Mutating a nanobody against a Mesorhizobium DUF7673 protein

Our target is a DUF7673 family protein from Mesorhizobium, possibly a single domain of it: MTRIEHEQPTFAADCLAVVRLFLVAEQDTSASRVVTNFLPAWWNAGSLGGFDPTDLWHLDHCNTNDVVGLISLIGETRFYPDAFEPRDRVVARIRTWRPHVSGGLEH

Our starting binder is a nanobody: QVQLQESGGGLVQAGGSLRLSCKASGILFSRSLTTWYRQAPGKERELVALIYSERFLNTVDSVKGRFTISRDNVQNTVYLEMNNLKPEDTAVYYCNAADLDTDREYWGQGTQVTVSS

The predicted pose of the binder on its target:
Amino acid sequence: MTRIEHEQPTFAADCLAVVRLFLVAEQDTSASRVVTNFLPAWWNAGSLGGFDPTDLWHLDHCNTNDVVGLISLIGETRFYPDAFEPRDRVVARIRTWRPHVSGGLEH
Amino acid sequence: QVQLQESGGGLVQAGGSLRLSCKASGILFSRSLTTWYRQAPGKERELVALIYSERFLNTVDSVKGRFTISRDNVQNTVYLEMNNLKPEDTAVYYCNAADLDTDREYWGQGTQVTVSS
Repeated sequence: MTRIEHEQPTFAADCLAVVRLFLVAEQDTSASRVVTNFLPAWWNAGSLGGFDPTDLWHLDHCNTNDVVGLISLIGETRFYPDAFEPRDRVVARIRTWRPHVSGGLEH
Repeated sequence: QVQLQESGGGLVQAGGSLRLSCKASGILFSRSLTTWYRQAPGKERELVALIYSERFLNTVDSVKGRFTISRDNVQNTVYLEMNNLKPEDTAVYYCNAADLDTDREYWGQGTQVTVSS
């Protein structure tokens, strides 16, 4: 770990990792396509599609570490993406990425 | 040196309102994830609200509709507007900033909010 942190940095650092990934998802790159696959899976993998772990091969080291932080957050908190932005915004992003899916956007 | 200073706490009757402020020096809130936490006596610290931008902000369900988070980039200050306060909102409220550029995290000293019934 190369960051200067207080003694228990996990929640804030993991939240910042999520913010960085949301910013990546707004780009049009191979990295952004990875993020647009895992955000719908995080919301509802059964209806919206799962996440292929080999997609991580398209990320640089920093973005890969951010995905690790996100996974840690999910495991510890059971948050969904709407913990970080309003639900209607989450749904709008998913509709952009999955325009052919008619269900699975509820929580 | 980075400093966060909370203000605006106090004693208020149930149903009342307060506005908390967190003013920063040494970092920019426009480049930070800013989070309000609270800790009631005998309880663990809990998330209340967060803001990164006008498009990336939220409040937790227990305060939704009553609390609003906002930011003034010119004054480098984040606000928590608290309305319809309840005794269960009684806690020390803490401002936290995580700098997007450095990944460093900073805490304020906290401000007491007490809501009497």

The site is mostly helical. One stretch of the target presents F11, A12, C15, L16, V19, F22 and L23, a nonpolar surface with the charged R20 along it. Another contributes F79, D82 through P86, and R89. The nanobody's CDR2 starts out against V19, F22 and the region around F84, while its CDR3 lies over A12, L16 and R20.

Every structure and binding change here comes from a computer model judging predicted interfaces, and none is measured. All mutations are in the nanobody, and we number each chain sequentially, without an antibody numbering scheme.

We begin in CDR3 with N96A, D99E and D103E. N96 grazes the target's A12, D99 grazes L16, and D103 forms a salt bridge with R20. The mutant is predicted to bind better and becomes the best design so far. A96 has no steady contact and E99 still only grazes L16, but E103 keeps the bridge and also packs on L16. Glutamate's extra methylene may let it serve both neighbors, although the mutations are not tested separately.

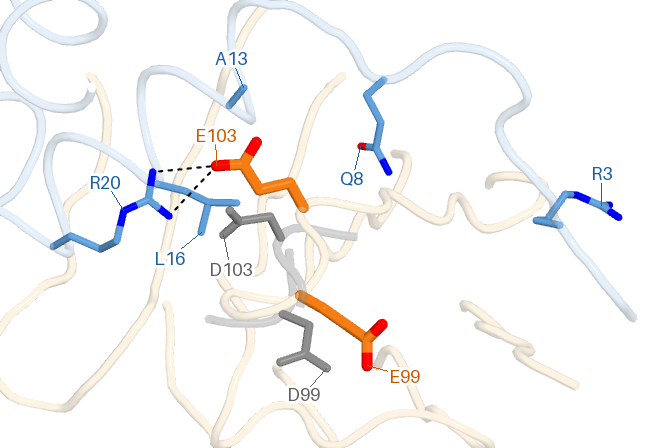
D103E and D99E near the target's L16 and R20, with old side chains gray, new ones orange and target residues blue. Here and below, any dashes link polar atoms that lie close in one sampled model; only those that persist from model to model count as bonds in the text.

Next come A98D and E99M. A98 packs on the target's L16, which E99 only brushes. The predicted effect is strongly negative, and we keep neither. The model cannot place the nanobody with confidence, so we have no contacts to read. One plausible cost is pressing a charged aspartate against leucine.

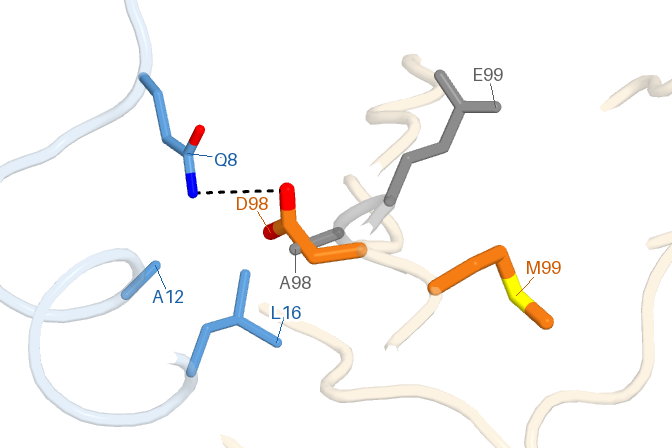
A98D and E99M with the target's Q8, A12 and L16.

Now take N58H, E103Y and E105Q. N58, in CDR2, hydrogen-bonds to the target's D82 backbone and packs on A83 and F84. E103 holds L16 and R20, and E105 lightly touches E5 and A12. This combination is predicted to weaken binding greatly and is set aside. No reliable pose emerges. Tyrosine cannot form the salt bridge, which may matter, but either accompanying mutation could contribute.

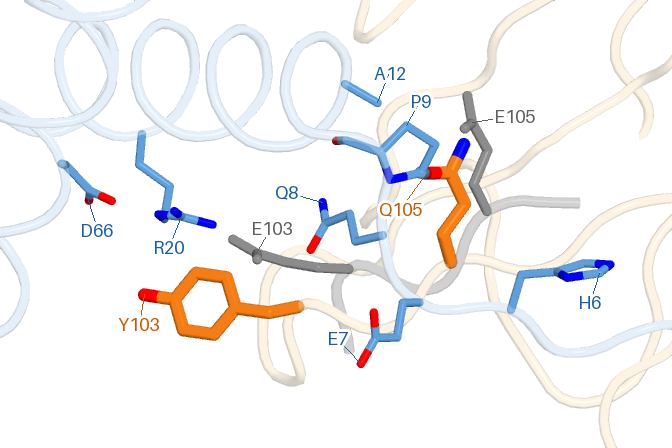
E105Q and E103Y with target residues including Q8, A12, R20 and D66.

Consider L57Q with Y106T. L57 makes a backbone-to-backbone hydrogen bond with the target's F84, and Y106 just reaches R3. Predicted binding is essentially unchanged, so the best design so far stays. Q57 keeps the bond, as we might expect of a main-chain interaction, and T106 has no steady contact. Elsewhere, the binder's L100 gains a backbone hydrogen bond to R20 and E103 packs on A13, without evident benefit.

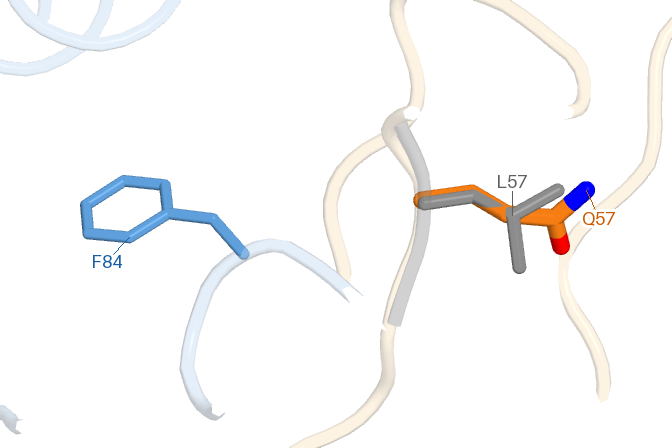
L57Q beside the target's F84.

Then we have F29L and F56M. F29, in CDR1, has no steady contact, whereas F56 packs on the target's V18, V19, F22 and F84. The pair is computed to be favorable, and we carry both forward. L29 also lacks steady contact, and M56 keeps that packing except for V18. The binder's Y52 gains L23, and L100 gains a backbone hydrogen bond to R20, while L47, N58 and L100 each lose some packing. Flexible methionine may let CDR2 settle differently, though an indirect effect of L29 remains possible.

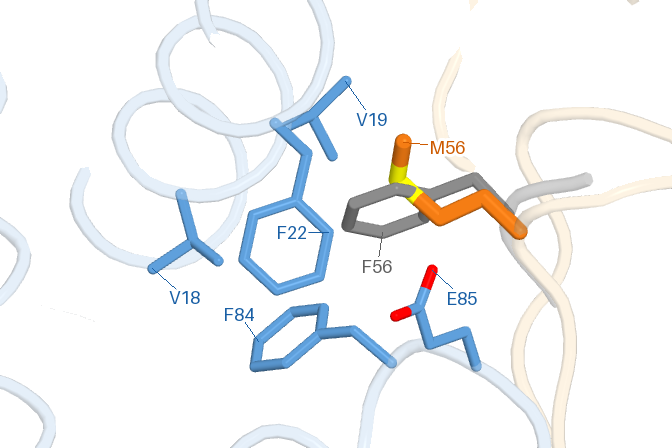
F56M among the target's V18, V19, F22, F84 and E85.

On that design we make N58S and L100I. N58 now hydrogen-bonds to the backbone of the target's D82 and E85. L100 packs on V19 and R20 and has its backbone bond to R20. Together these mutations are predicted to strengthen binding, and both stay. S58 packs on A83 and bonds to its backbone, while I100 keeps its hold on R20 and trades V19 for L16. Compact serine may fit closer to the target backbone, and isoleucine's branching may suit L16.

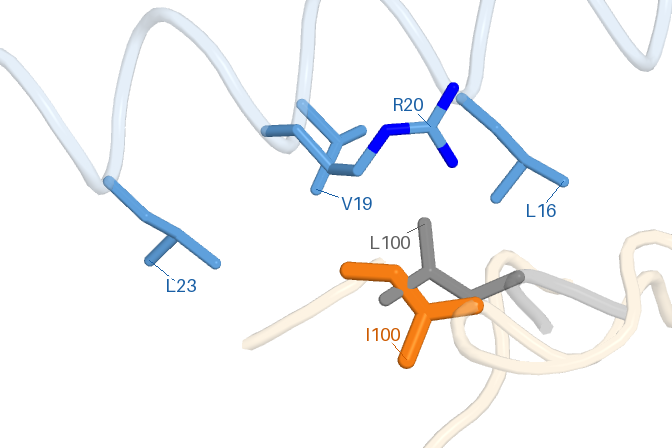
L100I with the target's L16, V19, R20 and L23.

Our next mutant combines Y52F, A98K and I100F. Y52 packs on the target's V19 and L23, A98 on L16, and I100 on L16 and R20. It is predicted to bind far worse, so we drop it. The model finds no convincing pose. Larger side chains at 98 and 100 could crowd L16, and position 98 again carries a charge, but we cannot exclude the loss of tyrosine's hydroxyl.

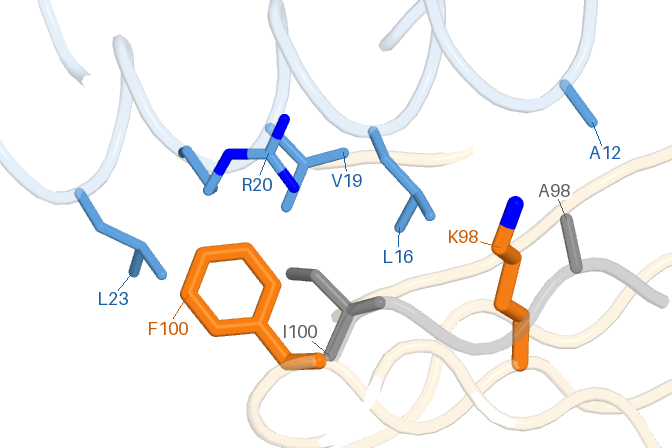
I100F and A98K near the target's L16, V19 and R20.

What about L57P with E99M? L57 supplies the backbone bond to the target's F84, and E99 skims L16. The pair is computed to be highly unfavorable and is discarded. Its placement on the target is uncertain. Proline lacks an amide hydrogen and restricts the backbone, so it could disrupt the pairing with F84. However, E99M also appeared in an earlier mutant that lost its pose, and may share the blame.

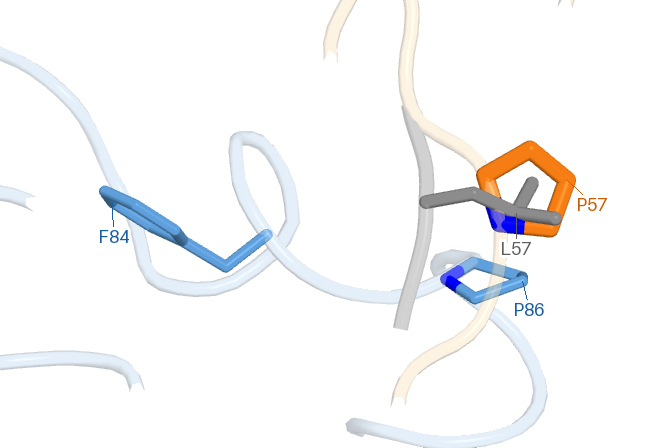
L57P overlaid on the earlier design's pose, beside the target's F84 and P86.

We turn to Y52N and E105R. Y52 rests on the target's V19 and L23, and E105 makes glancing contact with Q8 and A12. Here the predicted effect is large and negative, and neither is retained. There is no trustworthy pose to inspect. A small, polar asparagine would probably cover those nonpolar residues poorly, and the charge reversal at 105 may add a cost.

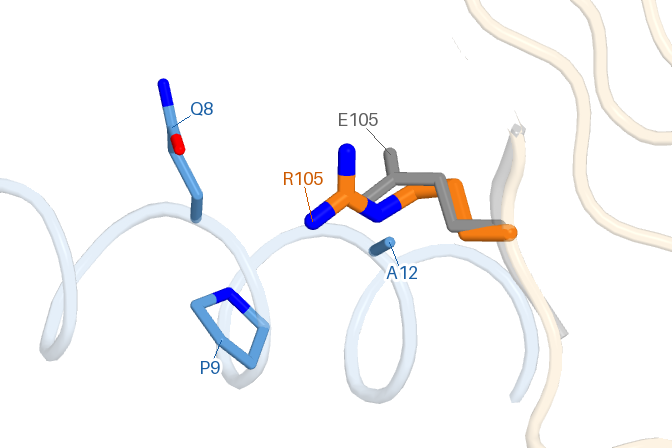
E105R overlaid on the earlier design's pose, near the target's Q8, P9 and A12.

Now we try L33R and R55L. L33, in CDR1, packs on the target's C15, L16 and V19. R55 lies against R89, positive charge beside positive charge. The mutations are predicted to weaken binding severely, and we leave them behind. The model settles on no dependable arrangement. Removing the like charge might seem helpful, but burying arginine in a nonpolar patch could easily outweigh that.

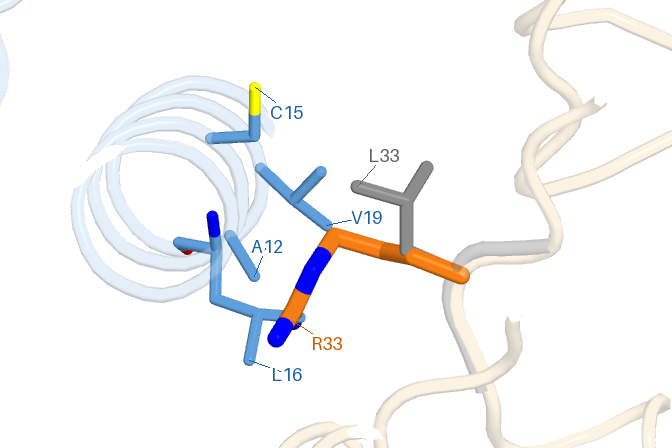
L33R overlaid on the earlier design's pose, among the target's A12, C15, L16 and V19.

L33I and Y52L revisit the residues covering the target's C15, L16, V19 and L23. This mutant is predicted to bind much worse and is not kept. Again the pose is unresolved. Both replacements are hydrophobic, so nonpolar character alone appears insufficient. Shape may matter, with isoleucine branching closer to the backbone and leucine lacking tyrosine's flat ring.

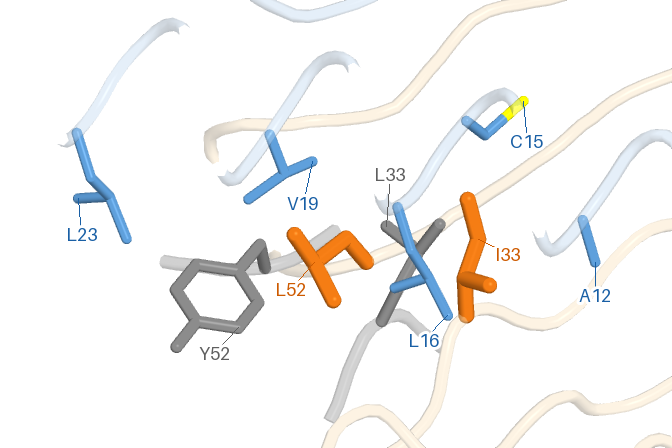
L33I and Y52L with the target's C15, L16, V19 and L23.

Next are M56I, S58F and I100Q. M56 packs on the target's V19, F22, L23 and F84, S58 sits on A83 and bonds to its backbone, and I100 holds L16 and R20. The set is computed to be very unfavorable, so the best design so far stands. The pose shifts. I56 loses F22 and L23, F58 packs on F79 and A83 without the hydrogen bond, and Q100 barely reaches its partners. The binder's Y37, L50 and Y52 lose packing too. Bulk at 58 may displace the nanobody, while the other replacements seem to cover the nonpolar surface less well.

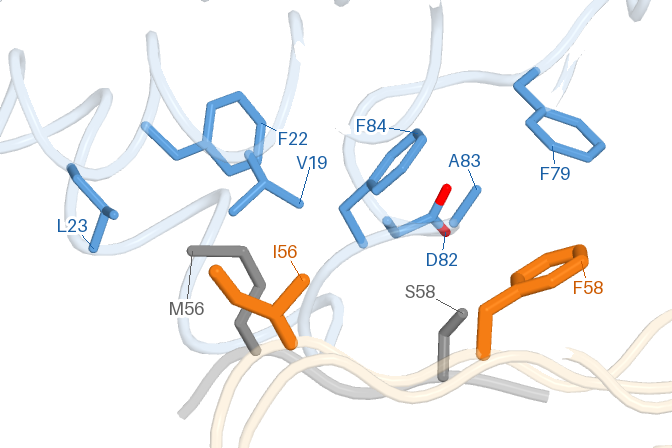
M56I and S58F with target residues including V19, F22, L23, F79 and A83.

We now pair L57V with S58N, the starting residue at that position. L57 bonds to the target's F84 backbone, and S58 engages A83. The predicted effect is negative, and we keep neither. V57 preserves the backbone bond, while N58 bonds to the D82 backbone and does not pack on A83. This fits a preference for serine's closer fit, although valine may also cost something.

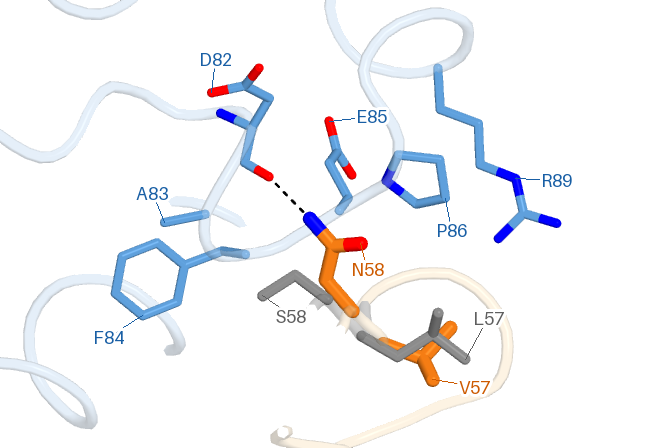
S58N and L57V along the target's D82, A83, F84, E85 and P86.

Then come R55K and L57F. R55 lies against the target's R89, and L57 contacts F84 through its backbone. This mutant is predicted to bind better, making it the best design so far. K55 still sits against R89, so the like-charge pairing remains. F57 keeps the backbone bond and adds packing on P86, and the binder's S58 moves its hydrogen bond from A83 to D82. Aromatic rings often pack well on proline, a plausible source of the gain, though lysine may contribute.

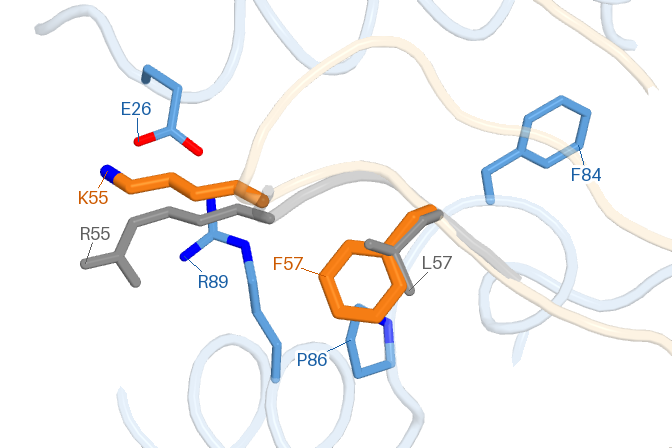
R55K and L57F with the target's E26, F84, P86 and R89.

From there, K55R and M56F restore starting residues. K55 touches the target's R89, and M56 covers V19, F22 and L23. The reversions are predicted to weaken binding sharply and are dropped. R55 gains a salt bridge with E26 but sits near both R89 and R93. F56 lacks the V19 contact, and the binder's Y52 loses L23, while L33 gains L16. Added repulsion and a less adaptable side chain at 56 may outweigh the new bridge.

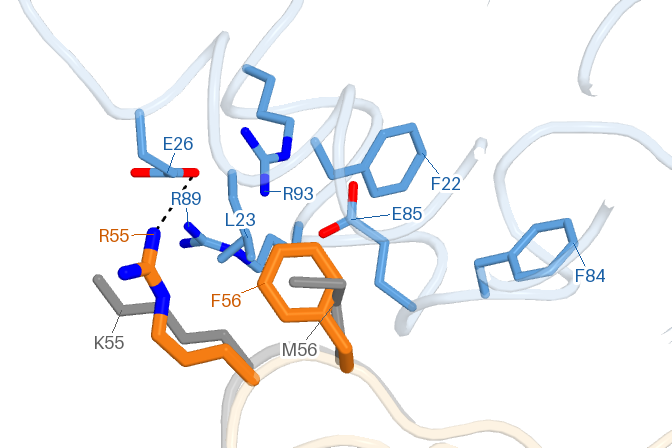
M56F and K55R with target residues including F22, L23, E26, R89 and R93.

We also test M56Y with E103Y. M56 lies on the target's V19, F22 and L23, and E103 packs on L16 and bridges to R20. The predicted effect is strongly negative, and neither is adopted. The pose moves. Y56 packs on F22, L23, E26, E85 and R89 and hydrogen-bonds to E26 and the F22 backbone. Y103 packs on R20 and hydrogen-bonds to R20 and D66, and the binder's L33 again gains L16. These contacts apparently fail to compensate for losing the salt bridge and the packing from 56 onto V19 and from 103 onto L16.

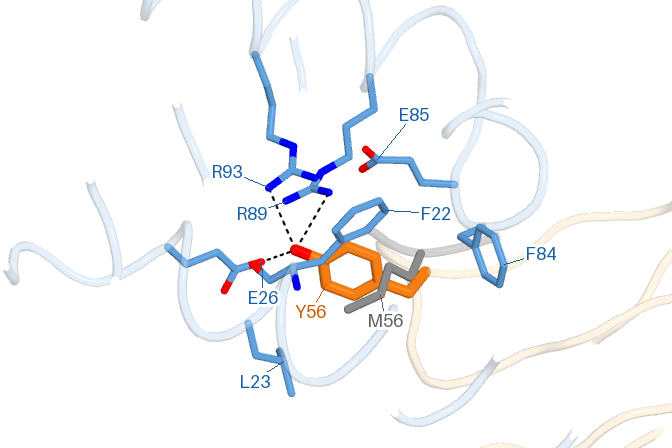
M56Y with target residues including F22, L23, E26, E85 and R89.

The best design overall carries F29L, R55K, F56M, L57F, N58S, N96A, D99E, L100I and D103E. It has a confidently modelled interface and is predicted to bind far better than the starting nanobody.

Its sequence is: QVQLQESGGGLVQAGGSLRLSCKASGILLSRSLTTWYRQAPGKERELVALIYSEKMFSTVDSVKGRFTISRDNVQNTVYLEMNNLKPEDTAVYYCAAAEIDTEREYWGQGTQVTVSS

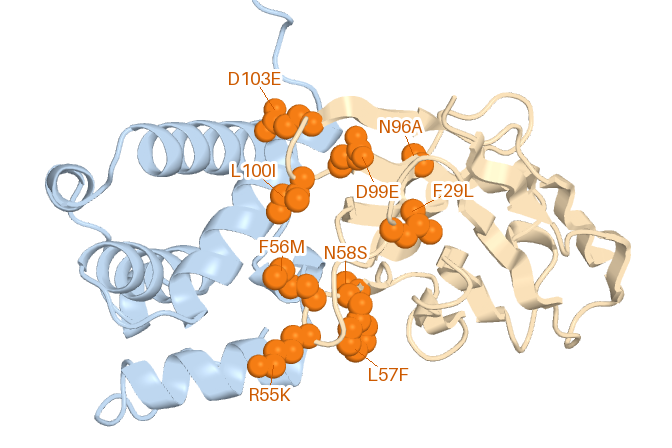
The final complex, with the target pale blue, the binder pale orange and side chains that differ from the start as orange spheres.

So what does this target want? Remembering that every mutation was tested in combination, the predictions favor well-fitted nonpolar coverage of its helical surface. That means binder L33 on C15, Y52 on V19 and L23, flexible M56 on V19, F22 and L23, and small A98 and branched I100 on L16. The framework's Y37 and L47, and L50 in CDR2, cover the target's F11, F79 and F84, but were never varied.

Around that core, the predictions favor glutamate at binder position 103, reaching both L16 and R20. Position 57 does best with its backbone bond to F84 intact and an aromatic ring on P86. Small, polar serine suits 58, and lysine appears preferable to arginine at 55, beside R89.

They argue against charge at 33 or 98, replacing Y52, proline at 57, rings at 56 or 58, and giving up the salt bridge from 103. Here, an extra hydrogen bond or salt bridge seems a poor trade for disturbed packing on the target's L16, V19 and L23.